User: The target is an acylphosphatase from Euryarchaeota: MAQARAHVLFFGRVQGVFFRDNTCKKAEETGVTGWVRNVPDGSVEAVFEGEEESVKALIEWCATSQPNARVERHEGRWERPTGEFAGFDIRR

The starting nanobody, numbered sequentially along its chain, is: EVQLVESGGGLVQAGGSLRLFCAASGFTDTGGTTAWLRQAPGKRREWVATILSSSLLLYADSVKDRFTISRDNAKNTVSLQMNSLKPEDTAIYFCARWGGSNPGGWLYYDIYWGQGTQVTVSS

Folding the sequences together gives this model.
């Protein structure tokens, strides 16, 4: 199964709505590593690394399915996986 | 013009069934990831179900085994079959769907939201 890494930004009403907490829980459920943080411009930034289908599923869930958030747009790029993450963290 | 329109809501007795529809128009694809969420008065919005672009289905624990999400690509419609309805299922139900483009190697996806359809389950 192919490993993948995505660097993504989520825009909309995404801060103050448990976005990072819910992302972390879903990442742990799906075996995705990396991190998520609030950006001072109001967006949420994340790096997701893991099995390609799991990374895609997590991005898609976060963009459409976060309970209290209203994501209006997301941007991202695929990057070369590094294997550097042991788990999934919320960063400052 | 890109639009999502929910339909199929209404009043139903506990134990009954309803089928909701999320009709998409103006999208360049037919298999985009689509989610159902709901919000009861005075409560936080909660996730209900998602059909991913891969067609993998995801459900919240509270609706698992009672609700079924499905997609009809020919009609560009996602539906939510809701069986064994309970008063606590009363809420406005919203659909959200991604549409996308990929200019310059970045993945750019707008997320579109419907206005919602009311489901009321009486005891």
């Amino acid at each position: 199964m192919a490993q993948a890494r995505a660097h993504v930004l989520f825009f909309g009403r995404v801060q103050g709505v448990f976005f990072r907490d819910n992302t972390c829980k879903k990442a742990e459920e799906t075996g995705v590593t990396g991190w998520v943080r609030n950006v001072p411009d109001g967006s949420v930034e994340a790096v997701f690394e893991g099995e390609e289908e799991s990374v895609k599923a997590l991005i898609e869930w976060c963009a459409t399915s976060q309970p209290n958030a209203r994501v209006e747009r997301h941007e991202g790029r695929w990057e070369r996986p590094t294997g550097e993450f042991a788990g999934f963290d919320i960063r400052r | 013009e890109v639009q999502l329109v929910e339909s199929g809501g209404g009043l139903v007795q506990a134990g009954g069934s309803l089928r909701l529809f999320c009709a998409a128009s103006g999208f360049t694809d037919t298999g985009g990831t689509t989610a159902w969420l709901r919000q009861a008065p005075g409560k936080r919005r909660e996730w209900v179900a998602t059909i991913l672009s891969s067609s993998l289905l995801l459900y919240a624990d509270s609706v698992k085994d009672r609700f079924t999400i499905s997609r009809d690509n020919a009609k560009n419609t996602v539906s939510l079959q809701m069986n064994s309805l309970k008063p606590e299922d009363t809420a406005i139900y919203f659909c959200a769907r991604w549409g996308g483009s990929n200019p310059g190697g970045w993945l750019y996806y707008d997320i579109y939201w419907g206005q919602g359809t009311q489901v009321t389950v009486s005891s």

Reply: All structures and binding effects here are computed predictions, not experimental findings.

User: Binder W106 in CDR3 lies against target E75, G76 and R77, and binder I111 against target A63, V71 and E72. Is binding gained or reduced with W106→F and I111→T?

Reply: Gained, in the prediction, and both swaps carry forward. F106 touches the same residues. T111 keeps the backbone pairing with target E72 and adds a hydrogen bond to the backbone of target A63. That bond may explain the gain, though neither swap is tested alone.

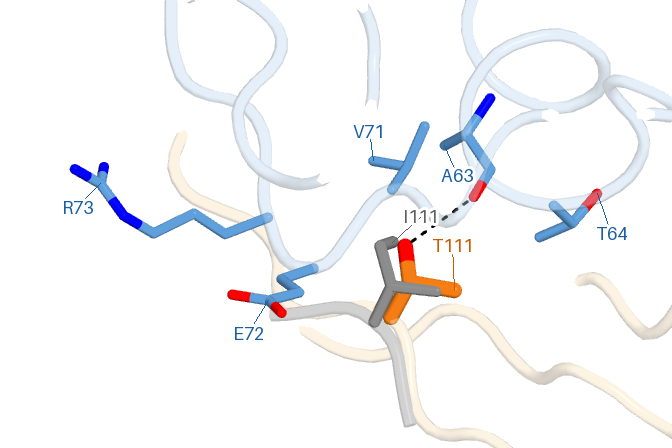
I111→T beside target A63, T64, V71 and E72, with the old side chain gray, the new one orange and target residues blue. Dashes in these pictures mark polar contacts in a single prediction; some don't hold up in repeat predictions, and the text doesn't count them.

User: Binder L52 in CDR2 touches target A57, while binder L107 rests on target G76 and W78. What verdict would you give L52→Y with L107→I?

Reply: Unfavourable; predicted binding drops sharply. No reliable binding pose emerges, so contacts cannot show which swap is responsible.

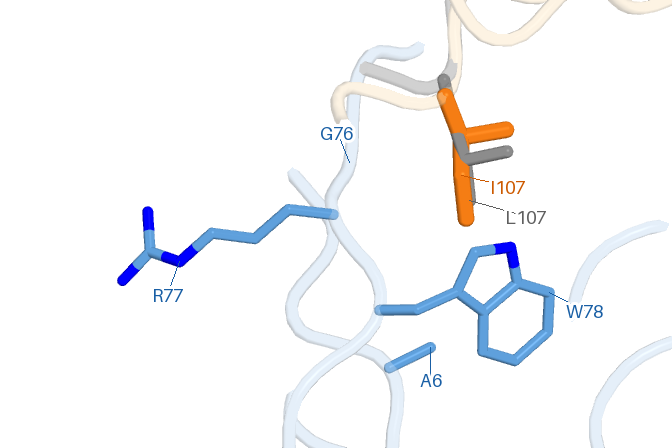
L107→I near target A6, G76, R77 and W78.

User: Binder T33 in CDR1 touches target T64 and hydrogen-bonds to target E60. Say whether T33→V hurts or helps.

Reply: It hurts predicted binding. Valine touches both residues but loses the hydrogen bond. The side chains are similar in size, so the hydroxyl probably matters.

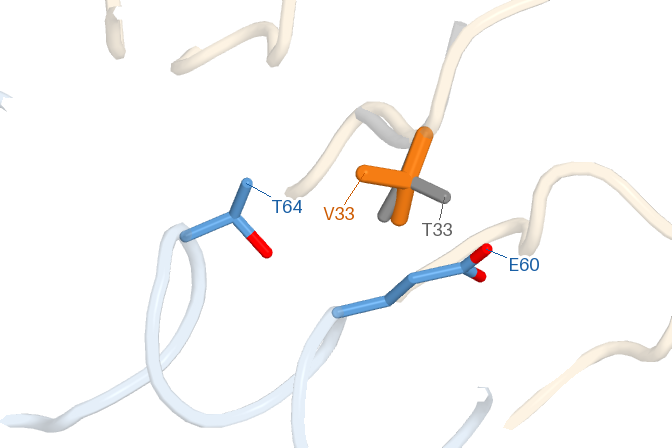
T33→V beside target E60 and T64.

User: Binder A35 sits against target T64 and S65, and binder F106 along target E75 to R77. Is binding gained or reduced with A35→L and F106→Y?

Reply: Greatly reduced in the model, which finds no dependable pose. Leucine may crowd the target helix, but its effect cannot be separated from the tyrosine's.

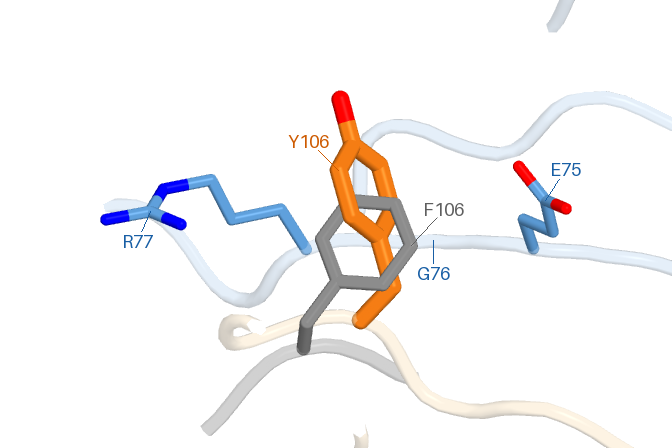
F106→Y beside target E75, G76 and R77.

User: Binder W98 in CDR3 contacts target E60 and H74. What is your verdict on W98→A?

Reply: Favourable; predicted binding rises greatly, making this the best design so far. A98 only grazes target T64, but binder G105 gains a backbone hydrogen bond with target W78, and binder T111 trades contact with target T64 for V71. Removing the bulky ring probably lets CDR3 settle along the target strand.

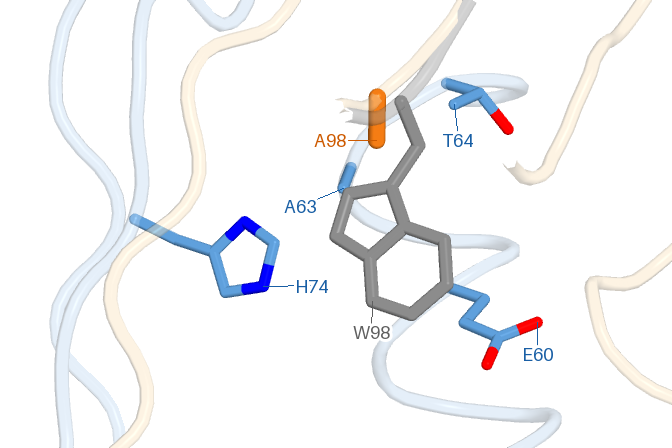
W98→A near target E60, A63, T64 and H74.

User: Binder A35 still touches target T64 and S65, and binder L107 target G76 and W78. Does A35→G with L107→W hurt or help?

Reply: Neither; predicted binding is about level, and the swaps are not kept. G35 nearly loses contact, while W107 reaches target V8, I59 and H74 through W78. A loss and a gain may cancel.

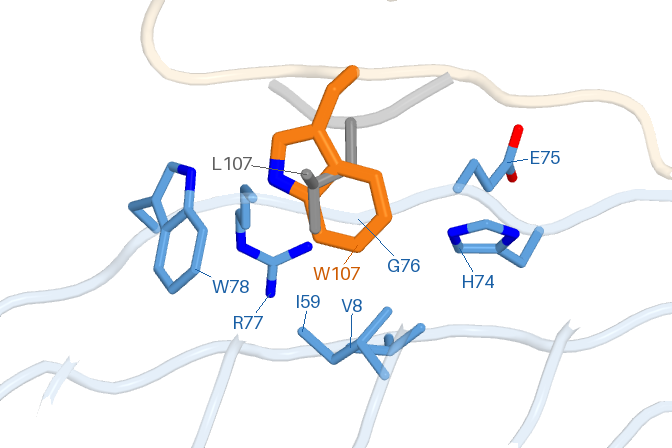
L107→W among target V8, I59 and H74 through W78.

User: Back at binder L52, against target A57, is binding gained or reduced with L52→Y alone?

Reply: Sharply reduced, by prediction. Tyrosine touches target E60 and W61 as well as A57, so extra contact need not mean a better fit. The ring may be too bulky beside this helix.

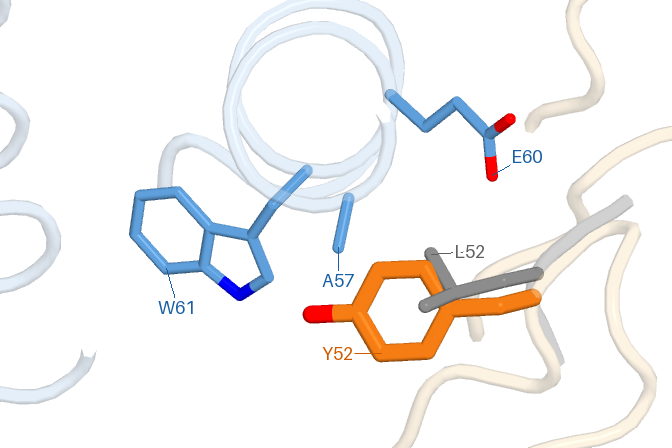
L52→Y beside target A57, E60 and W61.

User: Binder T50 in CDR2 hydrogen-bonds to target S65, and binder Y108 leans on target E75. How would you judge T50→F with Y108→F?

Reply: Unfavourable; computed binding falls steeply, with no trustworthy pose. F50 replaces a small hydrogen-bonding group with a ring, a plausible cause, though F108 may contribute.

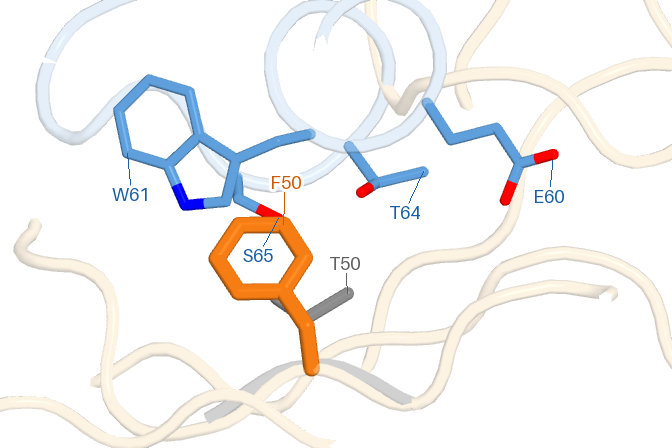
T50→F laid onto the earlier design's pose, near target E60, W61, T64 and S65.

User: Binder Y108 touches target E75, and binder T111 bonds to the backbone of target A63. Say whether Y108→S with T111→V hurts or helps.

Reply: It hurts, in the model. S108 only brushes target H74 to G76, and V111 still touches target A63 but cannot hydrogen-bond to it. Binder G105 also loses its bond to target W78, and binder F106 its contact with target R77. Either swap could be loosening the loop.

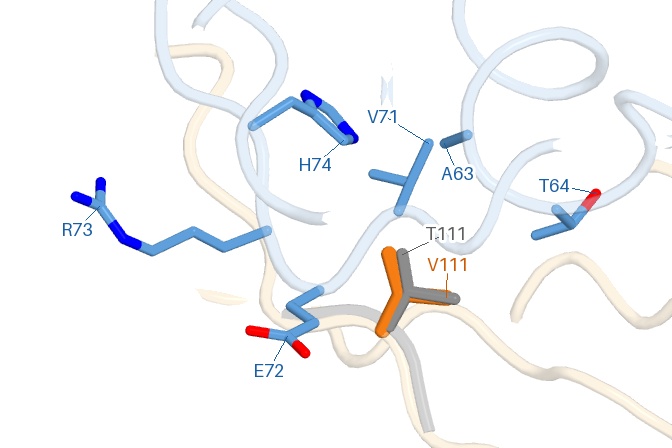
T111→V near target A63, T64 and V71 through H74.

User: Binder L107 rests on target G76 and W78, and binder Y109 meets target H74 through both ring and backbone. Is binding gained or reduced with L107→Y and Y109→G?

Reply: Neither; it is predicted to be about unchanged, so the best design so far stands. Y107 adds contact with target H74, and both positions keep their backbone bonds. The ring at 109 seems dispensable, unless Y107 compensates.

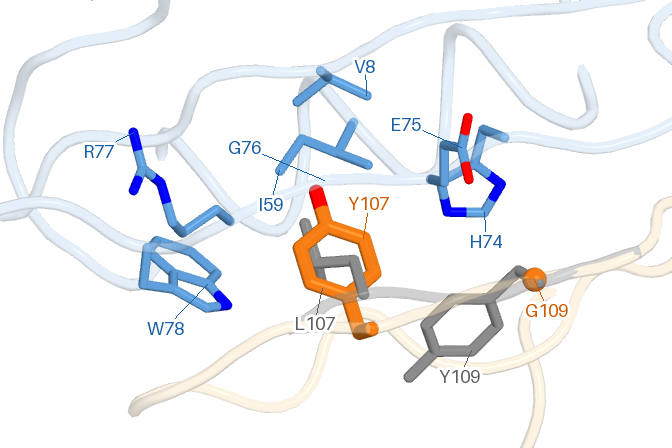
L107→Y and Y109→G near target V8, I59 and H74 through W78.

User: With binder Y109 still paired to target H74, what verdict would you give Y109→E?

Reply: Unfavourable; expected binding goes far down. The binder shifts, and E109 has no lasting target contact. Since glycine is tolerated in the previous design, the likelier problem is negative charge near a target strand already carrying E72 and E75.

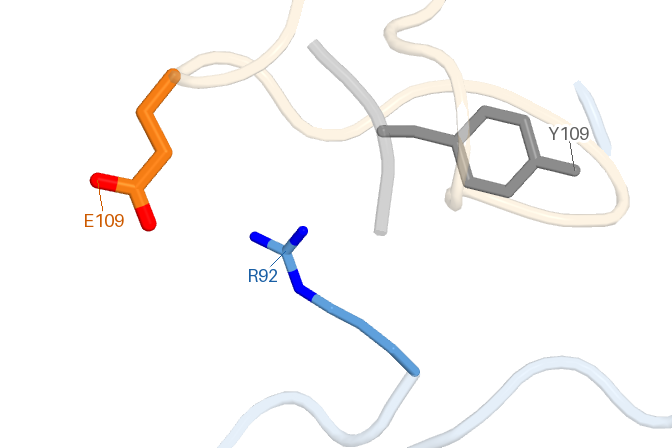
Y109→E with target R92, the old binder laid onto the new pose.

User: Binder T111 nestles between target A63, V71 and E72. Does T111→N hurt or help?

Reply: It hurts badly in the prediction, leaving no convincing pose. Asparagine can hydrogen-bond too, so polarity alone seems insufficient. Threonine's compact, branched shape probably matters as well.

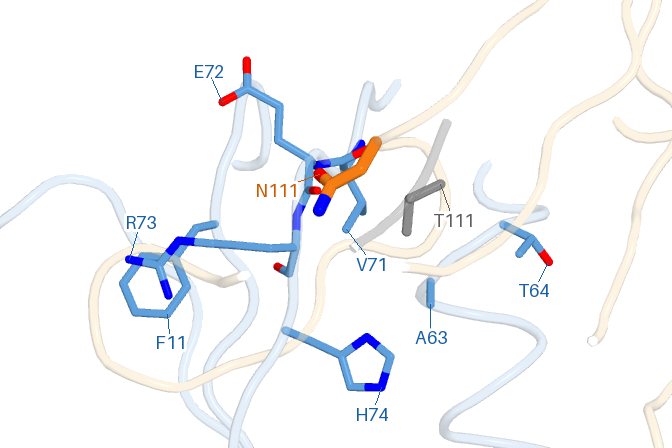
T111→N laid onto the earlier design's pose, near target A63, T64 and V71 through H74.

User: Binder T50 still hydrogen-bonds to target S65. Is binding gained or reduced with T50→W?

Reply: Greatly reduced, by prediction, and no credible pose is found. Tryptophan removes the hydroxyl and probably has too little room against the target helix. This single swap suggests that the ring in T50→F is harmful too.

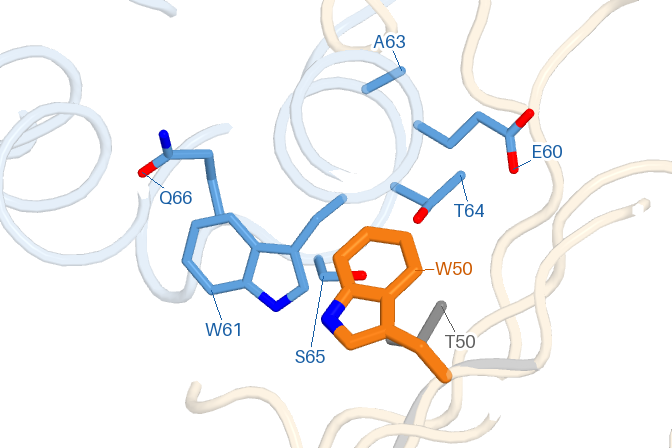
T50→W laid onto the earlier design's pose, near target E60, W61 and A63 through Q66.

User: Binder T33 bonds to target E60, and binder T111 to target A63. What is the verdict on T33→K with T111→Y?

Reply: Unfavourable; binding falls heavily according to the model, which cannot place the binder reliably. Both swaps put large side chains where small ones fit, and either might disrupt the interface.

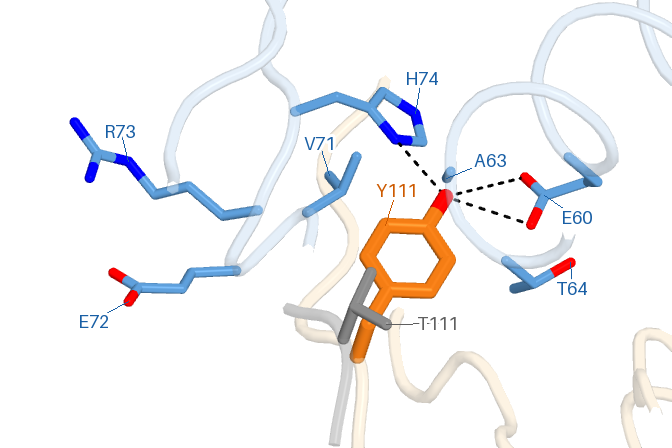
T111→Y near target E60, A63, T64 and V71 through H74.

User: Binder L107 lies on target G76 and W78. Say whether L107→I alone hurts or helps.

Reply: Neither; predicted binding is roughly flat, and leucine stays. Isoleucine keeps the backbone bond to target G76 and adds contact with target E75 and R77, without evident benefit. This points to L52→Y as the problem in their earlier pairing.

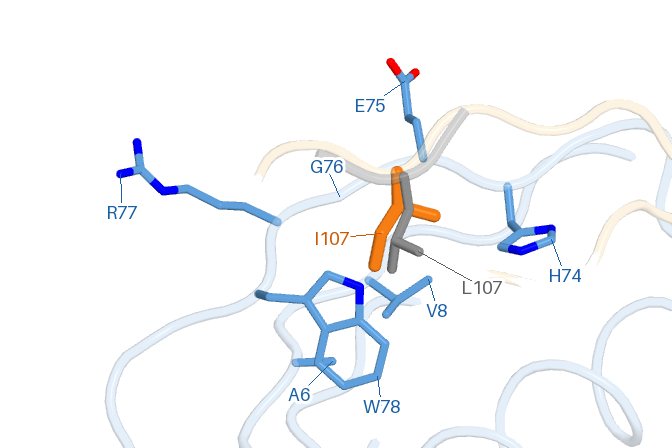
L107→I near target A6, V8 and H74 through W78.

User: Binder P103 in CDR3 has no stable target contact, and binder L107 again starts on target G76 and W78. Is binding gained or reduced with P103→S and L107→F?

Reply: Gained, in the prediction, and both swaps are kept. F107 retains its backbone bond and spreads over target A6, V8, I59 and H74 through W78. S103 makes no lasting contact, but binder N102 gains a hydrogen bond to target W78, and binder L52 and Y108 reach target E60 and R73, respectively. Phenylalanine may fill a hydrophobic patch while serine relaxes the loop, but their shares are unresolved.

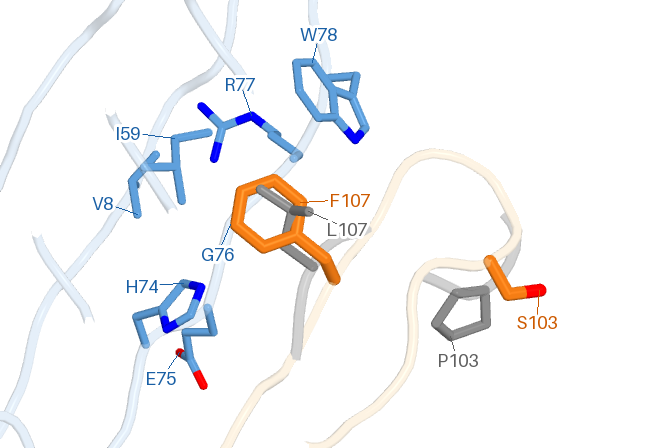
L107→F and P103→S with target V8, I59 and H74 through W78.

User: Which design is best overall?

Reply: The one carrying W98→A, P103→S, W106→F, L107→F and I111→T, predicted to bind far better than the start: EVQLVESGGGLVQAGGSLRLFCAASGFTDTGGTTAWLRQAPGKRREWVATILSSSLLLYADSVKDRFTISRDNAKNTVSLQMNSLKPEDTAIYFCARAGGSNSGGFFYYDTYWGQGTQVTVSS

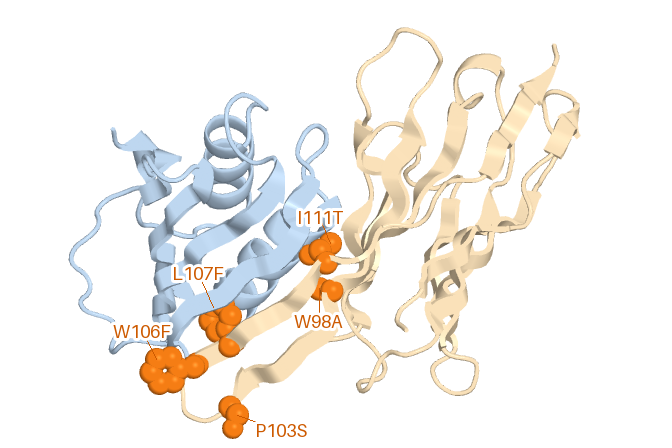
The final complex, with the target pale blue, the binder pale orange and side chains that differ from the start as orange spheres.

User: What does this target want from a binder?

Reply: The predictions favour a CDR3 that pairs backbone to backbone with the target strand, joining binder G105, F107, Y109 and T111 to target W78, G76, H74 and E72. They prefer a small residue at binder 98 and threonine at 111. Position 107 accepts several hydrophobic or aromatic side chains, with phenylalanine, alongside S103, faring best.

Against the target helix, they favour small hydroxyl side chains, with binder T33 and S53 bonding to target E60 and binder T50 to target S65. Binder A35, W47 and L52 supply the surrounding packing. The predictions argue against large rings at binder 50, 52 and 98, glutamate at 109 and asparagine at 111, and, less certainly, against bulk at 33, 35 and 111.